The target was a bacterial enzyme of folate synthesis, 2-amino-4-hydroxy-6-hydroxymethyldihydropteridine pyrophosphokinase. The site ran from its N-terminal tail, across neighboring strands, to a patch of loops and helices near its C-terminus.

Target sequence: MSKMIEISISLGSNINPKNNLIKANELIREKFNFIDSSNIYSSKSAGFQGNDFLNQVTICSTNLKFDKVITTLKEIESFMGRKKEKKKFSDRLIDLDLLTYGNEIIENNGKEVPHKDIEKYSFVLVPLAEVLPNNIHPKLGLSFVNLLEIKNFESEVTKLS

The starting design was an 83-residue minibinder that met this site with an N-terminal loop and two helices.

Starting sequence: PVRDDEELTEEEQEGYNALRVMLRQLERAIGKKITEAFEKELEASGLGEEEKGKRKYAHYDFMAGFSASFFAGSDKILDAYRA

A model of the two together, with the target as the first chain:
Amino acid sequence: MSKMIEISISLGSNINPKNNLIKANELIREKFNFIDSSNIYSSKSAGFQGNDFLNQVTICSTNLKFDKVITTLKEIESFMGRKKEKKKFSDRLIDLDLLTYGNEIIENNGKEVPHKDIEKYSFVLVPLAEVLPNNIHPKLGLSFVNLLEIKNFESEVTKLS
Amino acid sequence: PVRDDEELTEEEQEGYNALRVMLRQLERAIGKKITEAFEKELEASGLGEEEKGKRKYAHYDFMAGFSASFFAGSDKILDAYRA
């Protein structure tokens, strides 16, 4: 029996970010069975530079194994963020991170689920808890919304929609 | 017995996937309604912030159990679709 696994993907962009989140989600839909996306969130991080840093979480289902999901996300990033310059403007147009792969705990060559950023950044956890509030972080044993309630993050995020 | 994905027609596979999406969306909609009602009662309660925090934590623990039960049941629905 082919087994479908539910995955959650963090999307982030600070270069034309609204359009690039839309484009990334279109490519994600081509590779995975789309379920839902969070609202888009804006960070009040440091700067007066590039005030369009945006984040979103998308959930999908797939029959692909963990490693294939990782390489698929890297392929999408590379397709969108083709490097034409090697200066300070060689930032990627999109960052895609796998946050969860079902309820599995996997560490493999610098990639891991559940992703450590879930615990580190409000711009990851807030949209994740929006779409999967009742799911349990398989390592910590807390639902994502409970994790959000007890964490103190340095920065706050603002829902755009 | 439940058929494998390879045994389903393209149309049956599309229906199965649509059902999976709808079941997740239903779990979210129901959970959101339950939590909204809880939050309204909590705000009207007159409790202090420490006590509100304890009630929120217990509520979200309950919601995790709700979600686990919902998907245990919806897996049976999905298996029946493939039978």

All structures were computed, and each change's effect was inferred from a prediction rather than measured. Every mutant was compared with the parent, meaning the best design up to that point.

## Mutant 1: R20M and R28M

R to M at both positions 20 and 28, versus the parent: predicted binding about equivalent. Both sat on the binder's first helix. M20 kept target M4 and added S61, while M28 traded a salt bridge with target D36 and backbone hydrogen bonds to E130 and V131 for simple packing against D36. Either those polar links mattered little or the replacements offset each other. The parent stayed.

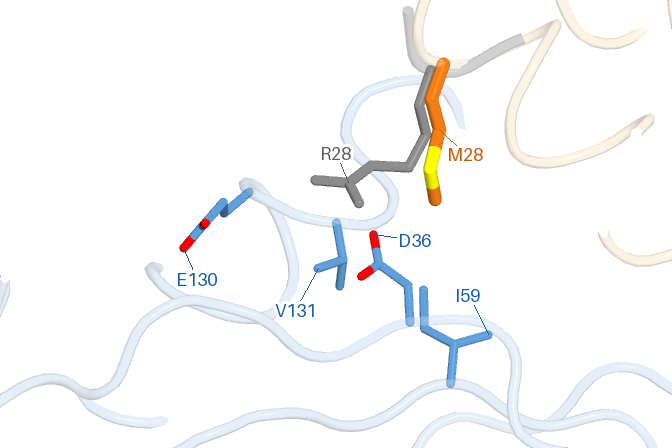
R28M near target D36, E130 and V131, with the old side chain gray, the new one orange and target residues blue. Only one of the repeated predictions is pictured each time, with dashes for its possible hydrogen bonds; the discussion ignores those that don't recur across predictions.

## Mutant 2: D5Y

Checked in silico, D to Y at position 5 looked like a large upgrade. In the binder's loop, aspartate had rested against target S2, whereas tyrosine lay against M4, whose greasy side chain probably suited a ring. Binder R20 lost M4, but binder E6 gained a hydrogen bond to target N63, and N17 settled against target N33. This mutant became the parent.

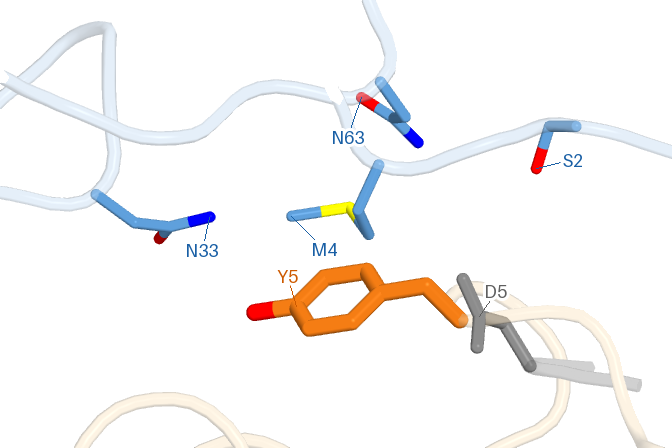
D5Y with target S2, M4, N33 and N63.

## Mutant 3: N17Y and Y57N

With N to Y at position 17 and Y to N at position 57, modelled binding was judged far worse than the parent's. Binder N17 had hydrogen-bonded to target N33, and Y57, on the second helix, had leaned on target N146 and I150. The mutant could not be placed reliably, so crowding at 17 and lost packing at 57 were only possible explanations. Neither replacement was kept.

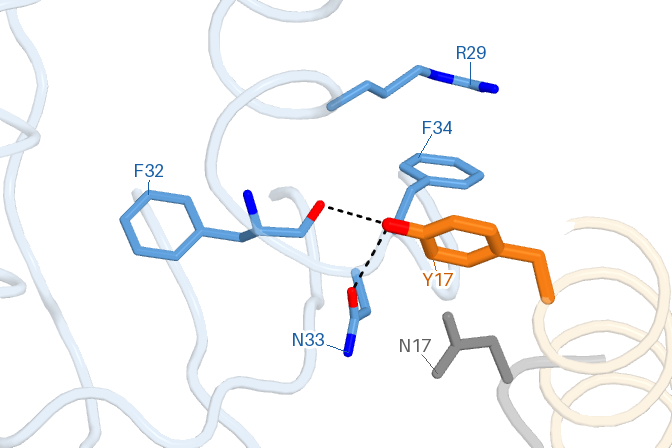
N17Y beside target R29, F32, N33 and F34.

## Mutant 4: E27Y and Y57A

As far as predicted binding went, E to Y at position 27 with Y to A at position 57 was highly detrimental. The pair removed a first-helix carboxylate that hydrogen-bonded to target N134, along with the ring covering target N146 and I150. No trustworthy complex emerged to show which loss mattered more, and the parent stood.

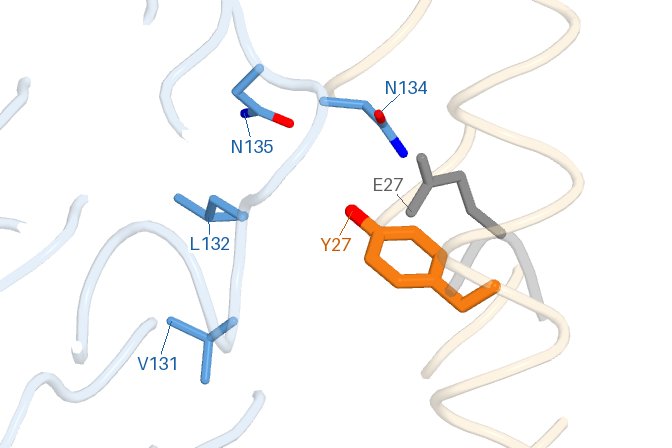
E27Y beside target V131, L132, N134 and N135.

## Mutant 5: E27R and A64G

The computed affinity conferred by E to R at position 27 and A to G at position 64 trailed the parent's by a wide margin. Arginine's side chain could not accept a hydrogen bond from target N134, and glycine lacked the methyl group that had touched target I136. Glycine may also have loosened the second helix, though the binding geometry was too uncertain to tell. Both were dropped.

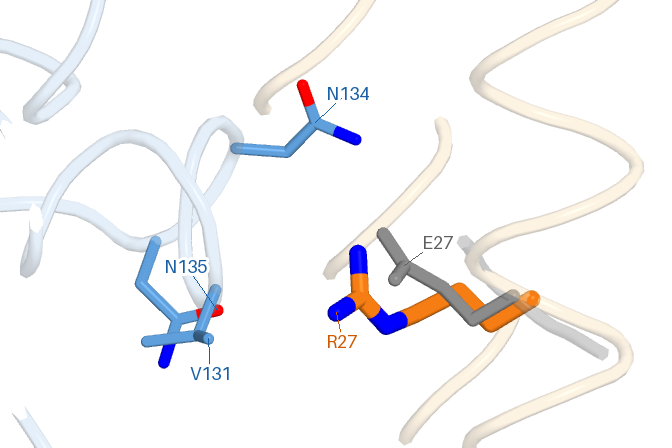
E27R laid onto the parent's pose, near target V131, N134 and N135.

## Mutant 6: G53K and Y57F

With G to K at position 53 and Y to F at position 57, the modelled bond with the target was stronger than in the parent. F57 kept target N146 and I150, reached L142, and hydrogen-bonded to N146 through its backbone, while binder Y60 left N146. Shedding the hydroxyl may have suited this largely hydrophobic patch. Position 53 made no lasting contact before or after, but lysine could have steadied the second helix, so neither replacement earned sole credit. Both were carried forward.

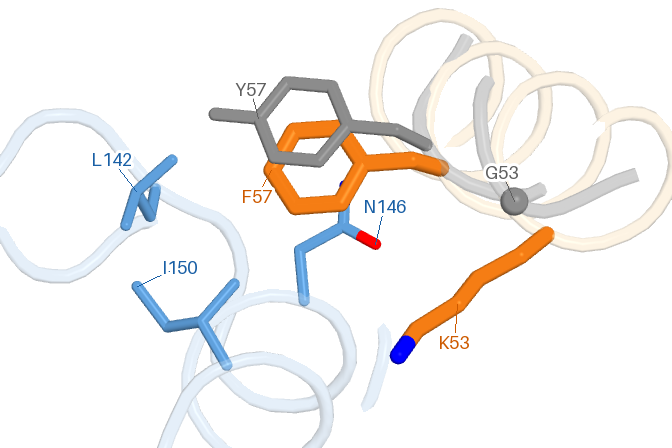
Y57F and G53K with target L142, N146 and I150.

## Mutant 7: R24M and F57L

R to M at position 24 plus F to L at position 57, versus the parent: predicted binding far worse. On the first helix, M24 still touched target E6 and I35, but lost arginine's salt bridge to E6 and hydrogen bond to N135. The smaller L57 had no consistent hold on the target, and the binder's loop slipped from target M4 and N63. The parent was retained.

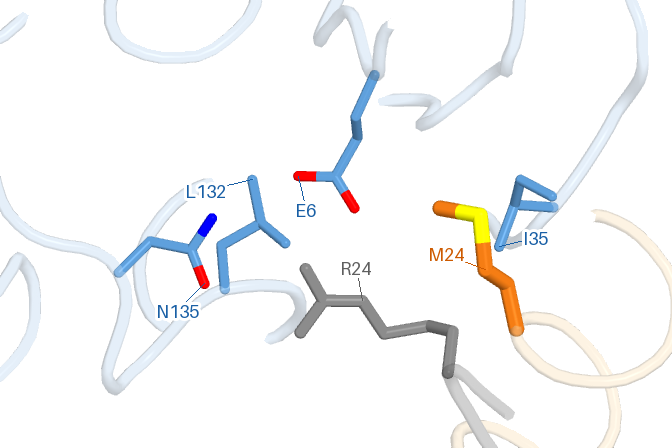
R24M among target E6, I35, L132 and N135.

## Mutant 8: Y5V and E6K

Checked computationally, Y to V at position 5 with E to K at position 6 looked like a downgrade. V5 still met target M4, though with a smaller side chain. Binder E6 had hydrogen-bonded to target S2 and N63, whereas K6 merely rested against S2, suggesting that these partners preferred an acceptor. The pair was set aside.

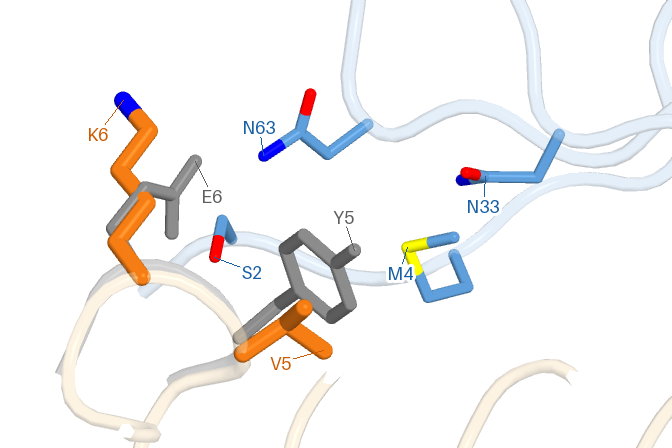
Y5V and E6K with target S2, M4, N33 and N63.

## Mutant 9: F57M and Y60W

When F to M at position 57 and Y to W at position 60 were weighed against the parent, expected binding was judged far worse. M57 kept target N146 and I150 but lost L142 and the backbone hydrogen bond. Nearby, W60 kept target V145 and added N146. A flexible chain may have substituted poorly for the ring, or tryptophan may have been too bulky. Neither went forward.

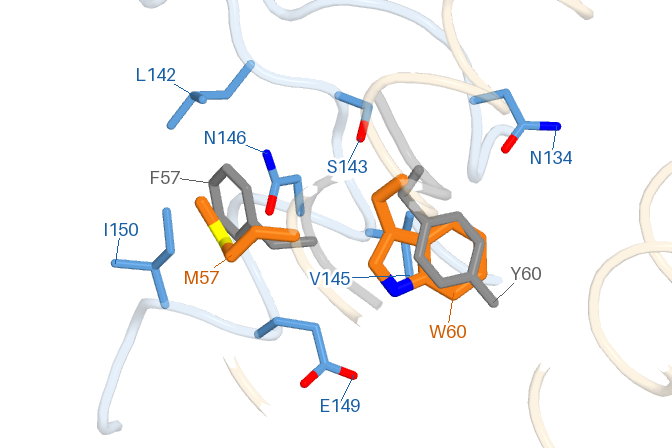
F57M and Y60W facing target L142, V145, N146 and I150.

## Mutant 10: D61N

For predicted binding, D to N at position 61 was essentially neutral. The amide preserved this second-helix hydrogen bond to target N146, which binder Y60 also touched again. The negative charge therefore seemed unnecessary. The parent kept D61.

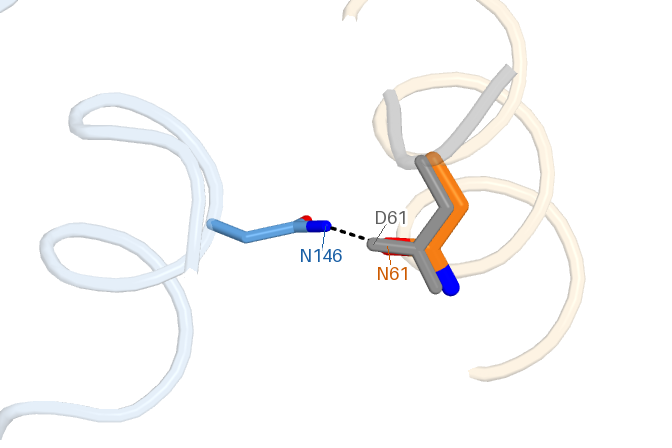
D61N beside target N146.

## Mutant 11: N17A and R20F

The modelled affinity conferred by N to A at position 17 and R to F at position 20 roughly equalled the parent's. A17 gave up the hydrogen bond to target N33, while F20 spread beyond target M4 and S61 to I5, E6 and I35. Binder Y5 and Y16 gained contacts, but binder E6 lost its bond to target N63. Gains and losses may have cancelled, and the parent remained.

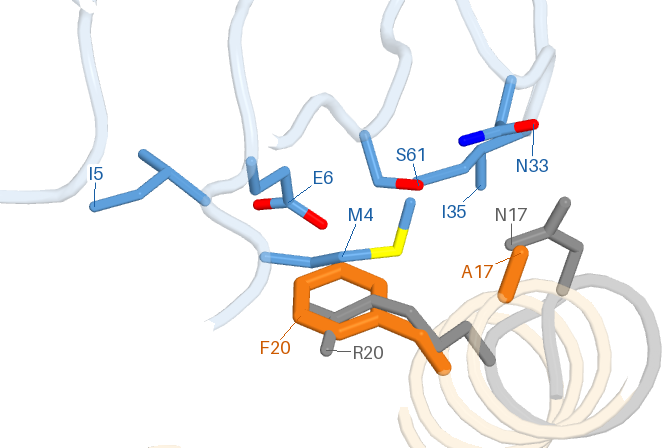
N17A and R20F with target M4, I5, E6, N33, I35 and S61.

## Mutant 12: E27N

With E to N at position 27, the predicted bond with the target was far weaker than in the parent. Shorter and uncharged, asparagine no longer held target N134. Binder M63 also lost N134, and binder R24 lost its hydrogen bond to N135, suggesting that glutamate had positioned this target loop for other contacts. E27 stayed.

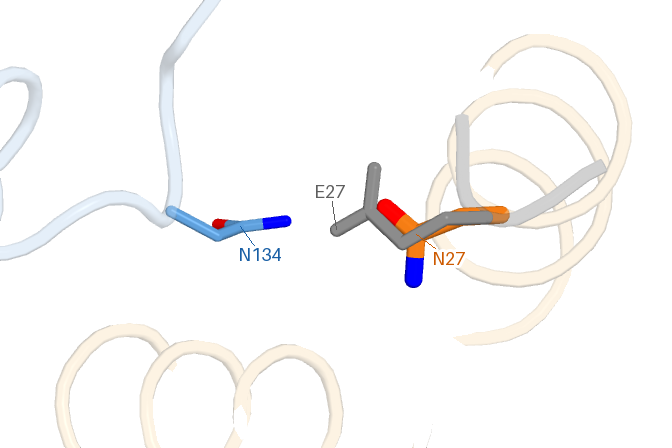
E27N beside target N134.

## Mutant 13: D4Q

D to Q at position 4, versus the parent: computed binding about equivalent. In the binder's loop, aspartate had lain against target M1, while glutamine only grazed M1 and S2. Contact with the very tip of the target's chain apparently counted for little. The parent was unchanged.

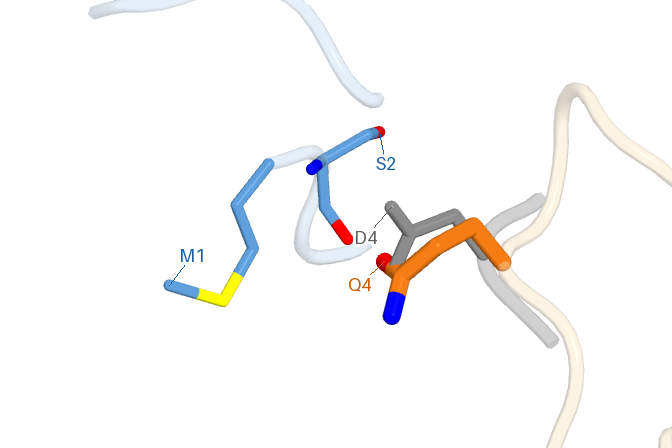
D4Q near target M1 and S2.

## Mutant 14: R20V and Q25I

In silico, R to V at position 20 with Q to I at position 25 looked like an upgrade. R20 had pressed on target M4 and S61, yet V20 only brushed N33, I35 and S61. Position 25, also on the first helix, had no regular target partner in either form. These contacts did not explain the gain, though the binder may have seated differently: its D4 met target S2, Y5 met N63, and N17 added a backbone hydrogen bond to N33. Both replacements were kept.

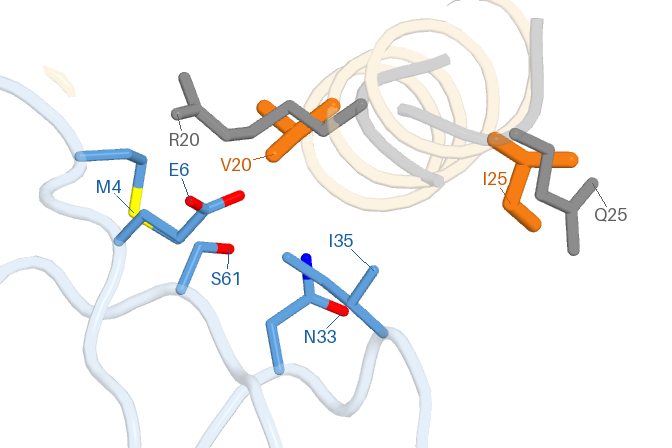
R20V and Q25I with target M4, E6, N33, I35 and S61.

## Mutant 15: V2M and R24T

With V to M at position 2 and R to T at position 24, predicted binding was judged far worse than the parent's. Loop position 2 never steadily engaged the target. T24 kept target I35 but lost the links to E6 and N135, making it the likelier cause. Neither was adopted.

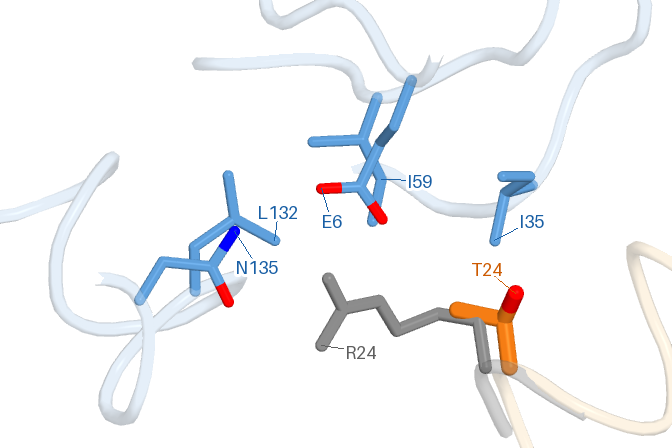
R24T among target E6, I35, I59, L132 and N135.

## The overall best design

Mutant 14 ranked highest, carrying D5Y, R20V, Q25I, G53K and Y57F. Its interface was modelled with confidence, and its predicted binding was far better than the starting design's.

Final sequence: PVRDYEELTEEEQEGYNALVVMLRILERAIGKKITEAFEKELEASGLGEEEKKKRKFAHYDFMAGFSASFFAGSDKILDAYRA

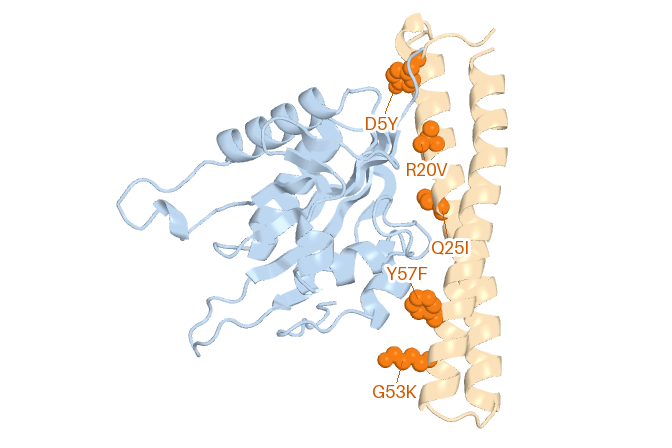
The whole final complex, with the target pale blue, the binder pale orange and side chains that differ from the start as orange spheres.

So what did this target want? Single replacements gave the clearest answers: the predictions favored tyrosine at binder position 5, against target M4, and glutamate at 27, reaching target N134. Paired replacements suggested, less firmly, an arginine at 24 linking target E6 and N135, an aromatic ring at 57 over target L142, N146 and I150, and a hydrogen-bond acceptor at 6 for target S2 and N63.

Binder positions 4, 20 and 61 were more forgiving, and extra packing at 20 brought no evident reward. The predictions argued against shortening and neutralizing 27, and against combinations that removed the charge at 24 or the ring at 57.